Researcher: The target is the phosphocarrier protein HPr (PtsH) of the phosphotransferase system, from Desulfobacterales: MNQERNESMQEVTLIIKNELGLHARCAAMVAKTASKAKGAVFLSASGNTADATDILDMLMLAPHAAQGMEISIAVQEASDAEILEELAALVEDGFGEY

The starting design is an 86-residue minibinder: SAAARRSFRDRFRQLREALRELGVEDPQEKARLLSRFASRFAALMPPEVQRQIEAILREVNGLIDAGQGQALADRLMERAEELGRQ

The two are predicted to dock like this:
Amino acid sequence: MNQERNESMQEVTLIIKNELGLHARCAAMVAKTASKAKGAVFLSASGNTADATDILDMLMLAPHAAQGMEISIAVQEASDAEILEELAALVEDGFGEY
Amino acid sequence: SAAARRSFRDRFRQLREALRELGVEDPQEKARLLSRFASRFAALMPPEVQRQIEAILREVNGLIDAGQGQALADRLMERAEELGRQ
């Protein structure tokens, strides 16, 4: 018996480290990096999901991505694993503001 | 509420900075993105604040039609600052 899964999804969960959280500069860095992906890229926080390439979506997510809060980053295509790694590194580095 | 009005102002400042970081420099495009953001943000606000933001949008959207995107962006920022002081 096989359960249906979305095997093309890759996802990481990270904690926001920088004091200002996912503010405008950080949201732009994410959007820029996500735009290099072949498929869709999503950020989620507190049950809310944003298209990572859409700056308006990202800024609407920001209240849920303050310092110390948990976010998830997901890529739809397995071939975008390197983009996921780049995004994870940005978050882990505190967007250069930690 | 005052917190909601301050949030609008602060998020507007953040969007302007994000657009700069993304290389969006065309005044008309900036103005349209700023207006779209204000509209989406207003939909999440308490009715009083939503109406205040929508009134600001009605004032400035005529500037888009007149090709005055920089004037719109400047006016939107001025009104956002004013609202955040209330």
């Amino acid at each position: 018996m096989n359960q249906e899964r979305n095997e093309s999804m890759q996802e990481v969960t990270l904690i926001i480290k920088n004091e200002l959280g996912l503010h405008a500069r950080c949201a732009a860095m994410v959007a820029k990096t996500a735009s290099k992906a072949k498929g869709a890229v999503f950020l989620s926080a507190s049950g809310n999901t944003a298209d990572a390439t859409d700056i308006l979506d990202m800024l609407m997510l920001a209240p849920h991505a303050a310092q110390g809060m948990e976010i998830s980053i997901a890529v739809q295509e397995a071939s975008d694993a390197e983009i996921l790694e780049e995004l994870a590194a940005l978050v882990e580095d505190g967007f250069g503001e930690y | 509420s005052a917190a909601a009005r301050r949030s609008f102002r602060d998020r507007f400042r953040q969007l302007r900075e994000a657009l700069r970081e993304l290389g969006v420099e065309d005044p008309q495009e900036k103005a349209r993105l700023l207006s779209r953001f204000a509209s989406r943000f207003a939909a999440l606000m308490p009715p009083e604040v939503q109406r205040q933001i929508e009134a600001i949008l009605r004032e400035v959207n005529g500037l888009i039609d007149a090709g005055q995107g920089q004037a719109l962006a400047d006016r939107l920022m001025e009104r956002a600052e004013e609202l955040g002081r209330q």

Where do the two meet?

Modeller: All structures and binding effects discussed here are computed, and none is measured. The target offers a mostly helical site, with a hydrophobic patch of Ile55, Leu56, Leu59 and Met60 beside the acidic Asp57, and a neighboring stretch bearing Ala24, Arg25, Ala28 and Lys32. The binder's helix 1 spans both regions, while its helix 2 covers the target's Leu56, Asp57 and Met60.

Researcher: With the starting design as the incumbent, what does Leu44 to Tyr do in the binder's helix 2?

Modeller: Predicted affinity is essentially unchanged, so the incumbent stays. Leucine rests against the target's Met60, and tyrosine does the same. Either side chain can offer methionine a nonpolar surface, and the larger ring finds no additional partner.

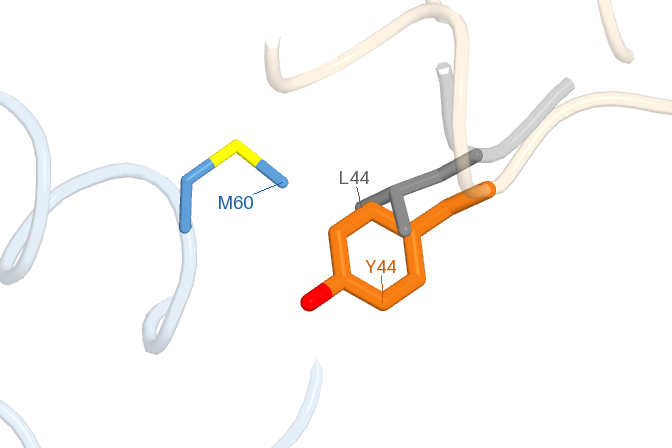
Binder Leu44 to Tyr beside target Met60, with the old side chain gray, the new one orange and the target's residue blue. The close-ups each come from a single predicted structure, whose polar contacts are dashed; the description keeps to bonds found in a majority of the models.

Researcher: And Arg40 to Gln, on the same helix?

Modeller: That mutation is expected to reduce affinity. Arginine forms a salt bridge with the target's Asp57 and leans on its Leu56, whereas the glutamine mutant cannot be placed reliably. Glutamine is shorter and neutral, so losing the charge pair is a likely cause.

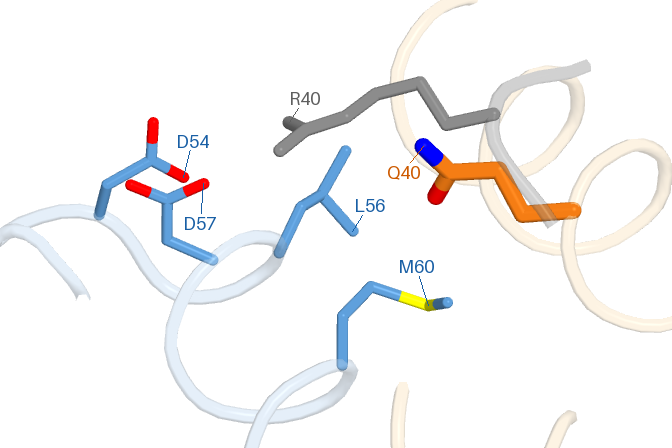
Binder Arg40 to Gln, with target Asp54, Leu56, Asp57 and Met60.

Researcher: What about Leu15 to Val in helix 1?

Modeller: Predicted affinity falls. The binder's leucine nestles against the target's Leu56 and Leu59, and the valine mutant's placement is uncertain. Valine is still hydrophobic, but it may be too short to reach them, and it is less comfortable in a helix.

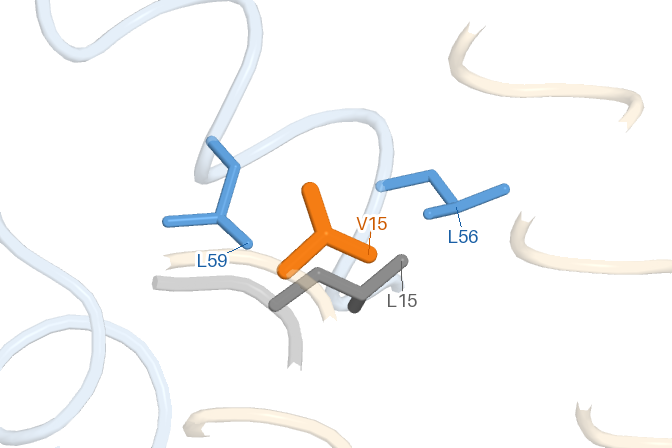
Binder Leu15 to Val near target Leu56 and Leu59.

Researcher: Farther along helix 1, how does Leu22 to Phe fare?

Modeller: It is strongly disfavored by the calculation. Leucine fits among the target's Ala28, Lys32 and Ile55. No dependable arrangement emerges for phenylalanine, so I can only infer that a broad, rigid ring suits that space poorly.

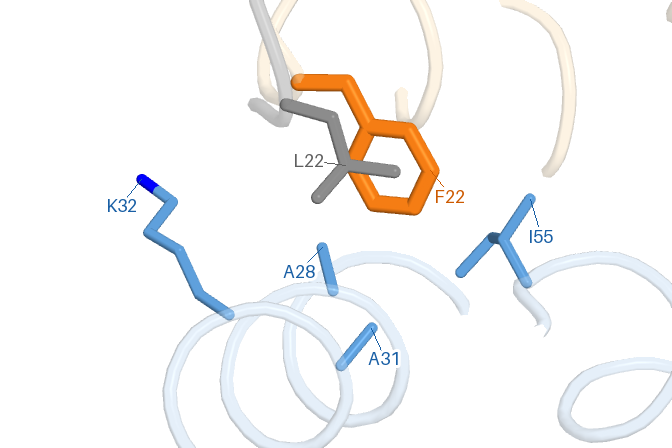
Binder Leu22 to Phe, overlaid on the earlier design's pose, with target Ala28, Ala31, Lys32 and Ile55.

Researcher: And next door, Glu21 to Gln?

Modeller: The calculation disfavors it. The binder's Glu21 hydrogen-bonds to the target's Lys32 through its own backbone, and the mutant has no trustworthy bound model for comparison. Glutamine has the same backbone atoms, so that contact does not explain the result.

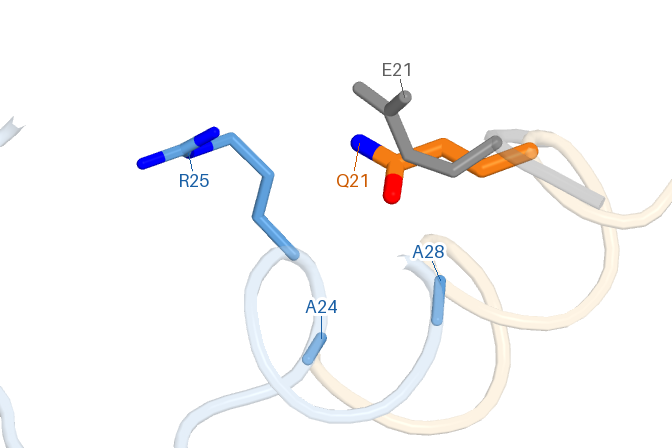
Binder Glu21 to Gln beside target Ala24, Arg25 and Ala28.

Researcher: What happens with Leu22 to Ile?

Modeller: Predicted affinity drops. It is unclear whether leucine's contacts with the target's Ala28, Lys32 and Ile55 survive, because the mutant's position is poorly defined. Isoleucine matches leucine in size but branches nearer the backbone, which suggests that shape matters here.

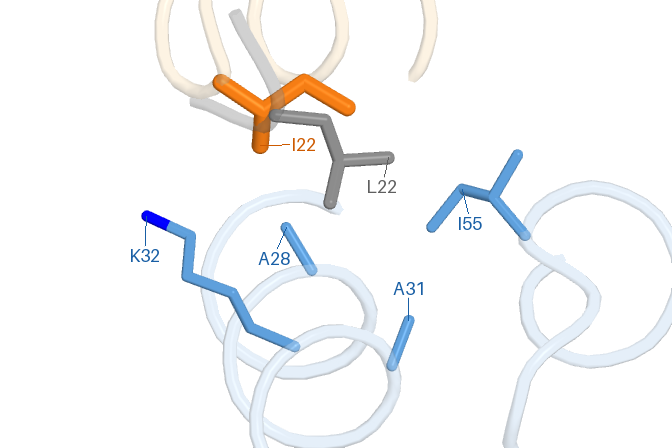
Binder Leu22 to Ile, superimposed on the earlier design's pose, with target Ala28, Ala31, Lys32 and Ile55.

Researcher: How about Glu21 to Leu?

Modeller: Predicted affinity rises sharply, and this mutant becomes the incumbent. The backbone hydrogen bond to the target's Lys32 remains, and the new side chain lies against its Arg25 and Ala28. Elsewhere, binder Gln14 gains a hydrogen bond to the backbone of target Ala24, and binder Leu15 now reaches target Ile55.

Since glutamine was disfavored, removing the charge seems insufficient. Leucine probably helps by covering the alanine's methyl group and the hydrocarbon stem of the arginine. Even a charged target residue can provide nonpolar surface.

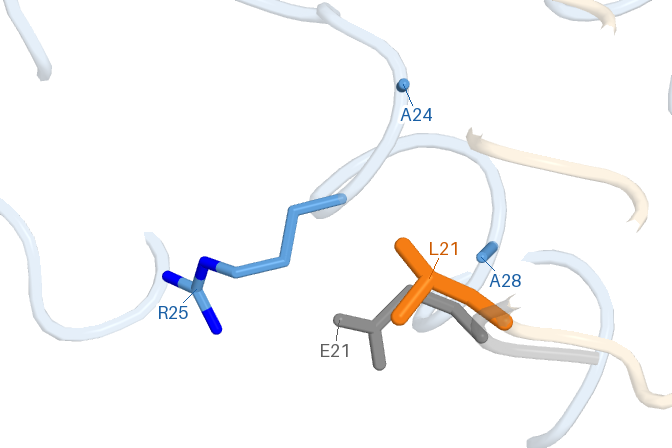
Binder Glu21 to Leu beside target Ala24, Arg25 and Ala28.

Researcher: With Leu21 carried forward in the binder, what does Leu22 to Asp do?

Modeller: It is expected to reduce affinity greatly. The incumbent's leucine still sits among the target's Ala28, Lys32 and Ile55, while the mutant has no convincing bound arrangement. Despite the nearby lysine, a short carboxylate would probably pay heavily for shedding water against this largely nonpolar surface.

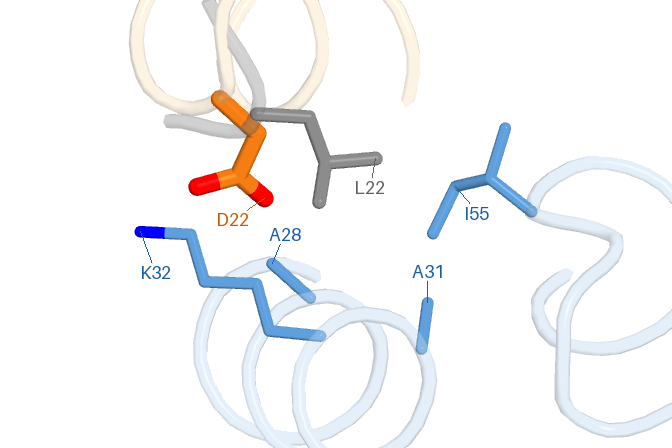
Binder Leu22 to Asp, laid onto the earlier design's pose, with target Ala28, Ala31, Lys32 and Ile55.

Researcher: Back on helix 2, what about Arg40 to Phe?

Modeller: Predicted affinity falls steeply. In this incumbent, arginine's contact is the salt bridge to the target's Asp57. Where the phenylalanine mutant sits is uncertain, but its ring has neither a positive charge nor a hydrogen-bond donor, which plausibly accounts for the loss.

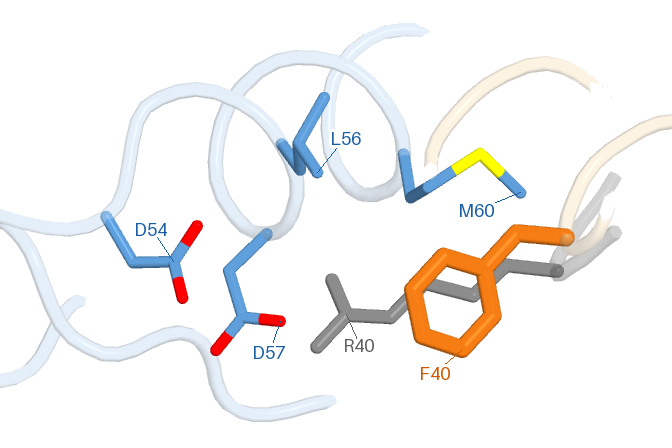
Binder Arg40 to Phe, with target Asp54, Leu56, Asp57 and Met60.

Researcher: And Arg40 to Tyr?

Modeller: This too is heavily disfavored by the calculation. The salt bridge to the target's Asp57 is given up, and no reliable placement shows anything replacing it. Tyrosine's hydroxyl can donate a hydrogen bond, but it appears a poor substitute for a charged group.

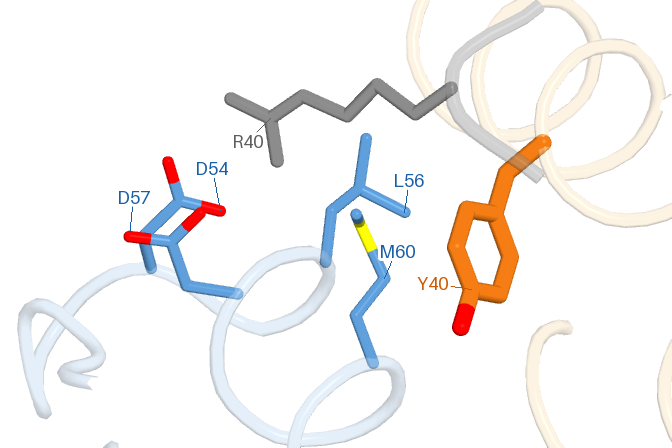
Binder Arg40 to Tyr, with target Asp54, Leu56, Asp57 and Met60.

Researcher: What is the effect of Leu22 to Ala?

Modeller: A large fall in affinity is predicted. The mutant's binding geometry is unresolved, but a methyl group could hardly span the target's Ala28, Lys32 and Ile55 as leucine does. Alanine suits helices well, so missing packing is a likelier explanation than a weakened helix.

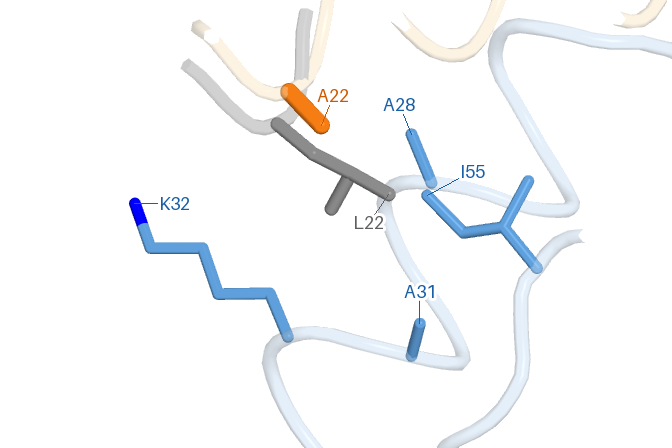
Binder Leu22 to Ala near target Ala28, Ala31, Lys32 and Ile55.

Researcher: Earlier in helix 1, how does Arg11 to Val do?

Modeller: It is expected to reduce affinity. The incumbent's arginine rests on the target's Pro63, whereas valine keeps no consistent contact with the target. The long side chain seems to provide reach that valine lacks.

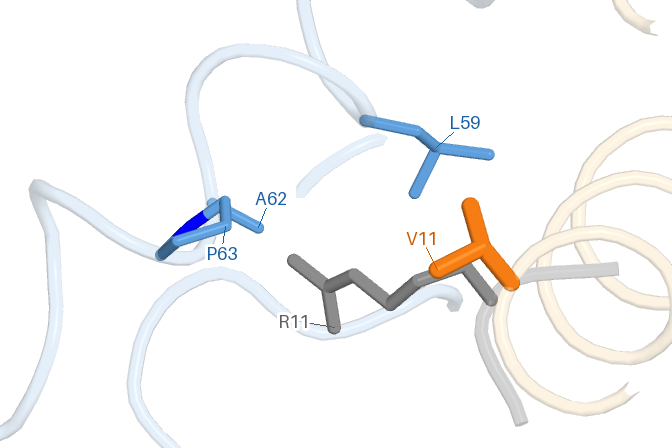
Binder Arg11 to Val, with target Leu59, Ala62 and Pro63.

Researcher: What about Arg40 to Thr?

Modeller: The calculation strongly disfavors it. Threonine trades the salt bridge with target Asp57 for packing against target Met60, and the binder's Arg36 picks up a salt bridge with target Asp54. Those gains apparently fail to compensate, so charge pairs at different places need not be interchangeable.

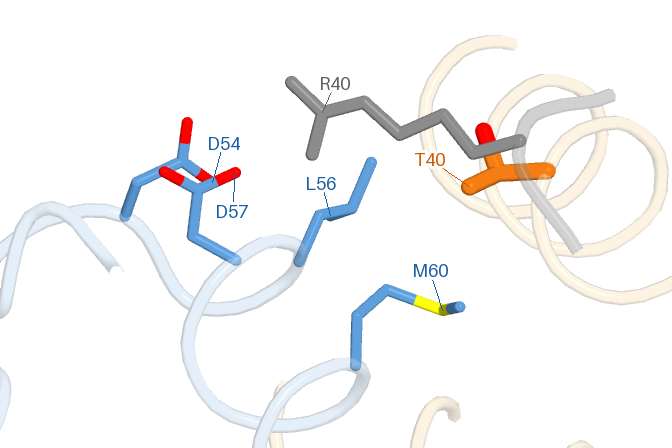
Binder Arg40 to Thr, with target Asp54, Leu56, Asp57 and Met60.

Researcher: And Leu33 to Ile, also in helix 2?

Modeller: Predicted affinity goes down. Leucine touches the target's Leu56 in the incumbent, but isoleucine has no lasting hold on the target. The binder's Leu15 also loses contact with that same target leucine. Moving the branch point may therefore disturb packing shared between the two binder helices.

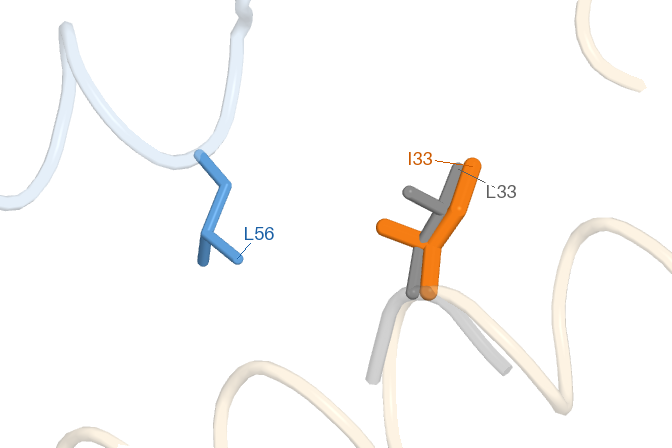
Binder Leu33 to Ile beside target Leu56.

Researcher: How does Leu22 to Trp compare with the incumbent?

Modeller: It is expected to reduce affinity markedly. Leucine's fit against the target's Ala28, Lys32 and Ile55 gives way to a complex too uncertain to interpret. The indole is probably too bulky. With the other mutants here, this points to a space selective for size, shape and nonpolar character together.

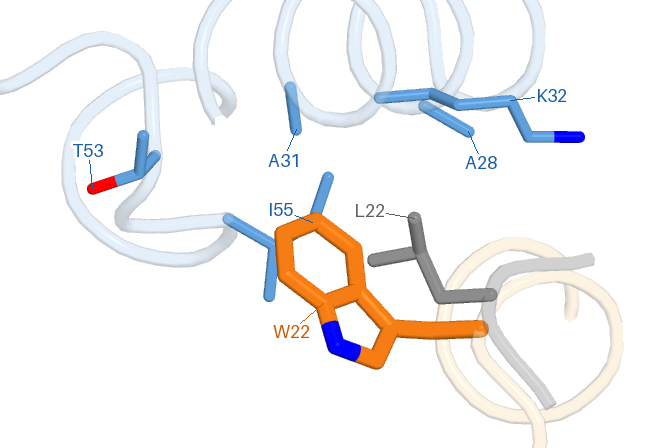
Binder Leu22 to Trp, with target Ala28, Ala31, Lys32, Thr53 and Ile55.

Researcher: What does Arg40 to Ser give?

Modeller: Predicted affinity falls a long way. The salt bridge to the target's Asp57 disappears, and serine only grazes its Met60. Binder Gln14 also loses its hydrogen bond to the backbone of target Ala24. A small polar group seems unable to stand in for arginine's length and charge.

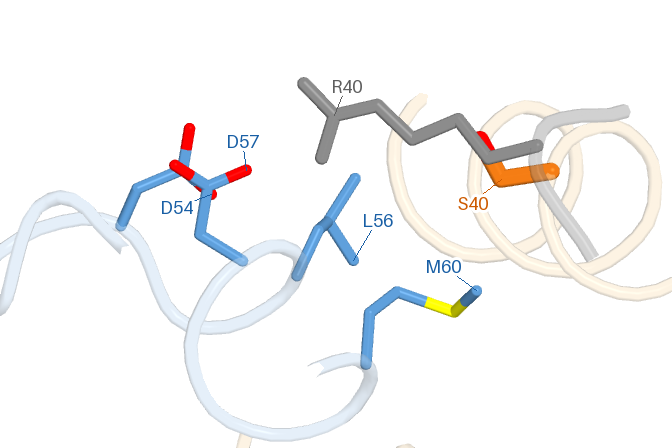
Binder Arg40 to Ser, with target Asp54, Leu56, Asp57 and Met60.

Researcher: One position along helix 2, what about Phe41 to Val?

Modeller: That is expected to enhance affinity greatly, and the mutant takes over as incumbent. Both side chains merely brush the target's Met60, but the binder's Phe37, a helical turn away, gains contact with target Leu59. Removing the bulky ring may let that neighbor settle more fully onto the hydrophobic patch. The mutated residue's own contacts do not explain the gain.

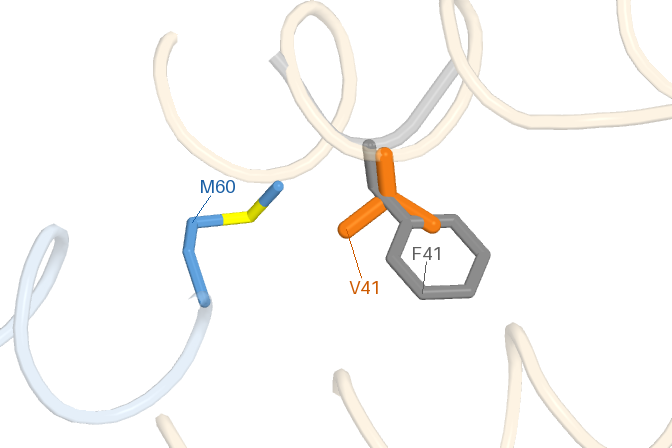
Binder Phe41 to Val beside target Met60.

Researcher: With Leu21 and Val41 in the binder, what does Leu72 to Ala do in helix 4?

Modeller: It is favored by the calculation and joins the incumbent. Neither leucine nor alanine makes a persistent contact with the target, so the interface offers no explanation. An effect on how the binder's own helices pack is possible, but speculative.

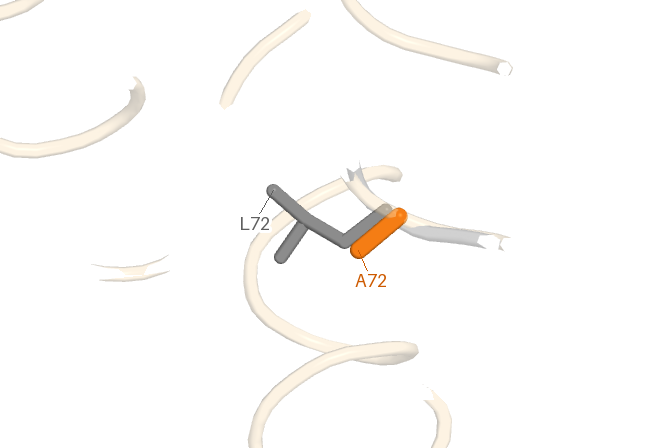
Binder Leu72 to Ala, with no target residue close enough to be drawn.

Researcher: On this background, how does Arg40 to Tyr fare?

Modeller: Predicted affinity falls, so arginine stays. Here arginine pairs with the target's Asp57 and also lies against its Met60. Tyrosine contacts the target's Leu56 and Met60 but forfeits the salt bridge. The penalty is milder than for the same mutation earlier, perhaps because the ring's packing partly compensates. The binder has since acquired both Val41 and Ala72, so neither alone can be credited with that difference.

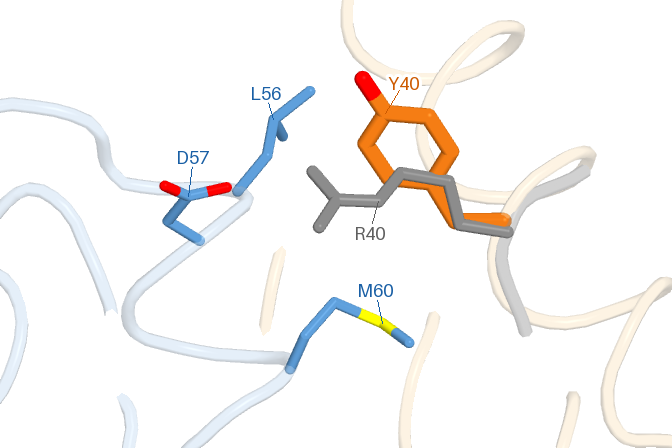
Binder Arg40 to Tyr, with target Leu56, Asp57 and Met60.

Researcher: Which design is best overall?

Modeller: The one combining Glu21 to Leu, Phe41 to Val and Leu72 to Ala. Its predicted affinity is far above the starting design's, and its interface is modelled with confidence. Its sequence is: SAAARRSFRDRFRQLREALRLLGVEDPQEKARLLSRFASRVAALMPPEVQRQIEAILREVNGLIDAGQGQAAADRLMERAEELGRQ

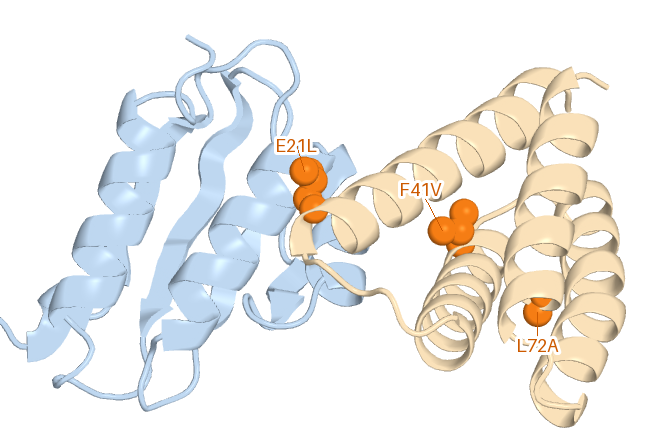
The whole final complex, with the target pale blue, the binder pale orange and the side chains that differ from the start as orange spheres.

Researcher: What does this target want from a binder?

Modeller: The predictions favor a closely fitted nonpolar face with a well-placed positive charge. On binder helix 1, they favor Leu15 against the target's Ile55, Leu56 and Leu59, Leu21 over its Arg25 and Ala28, and Leu22 among its Ala28, Lys32 and Ile55. Binder Gln14 adds a hydrogen bond to the backbone of target Ala24, and arginine is preferred to valine at binder position 11.

On helix 2, they favor Arg40, whose long, positive side chain reaches target Asp57. Around it, the binder's Leu33, Arg36, Phe37 and Leu44 together cover the target's Leu56, Leu59 and Met60. Binder position 44 also accepts tyrosine, while the roles of Gln14, Arg36 and Phe37 rest on modelled contacts alone. Smaller side chains are favored at two binder positions with little or no target contact: valine at 41 and alanine at 72.

The predictions argue against neutral replacements for the binder's Arg40, against aromatic, tiny or acidic residues at position 22, and against glutamate or glutamine at 21. They also disfavor valine at 15 and isoleucine at 22 or 33, where this target appears to want leucine's particular reach and shape.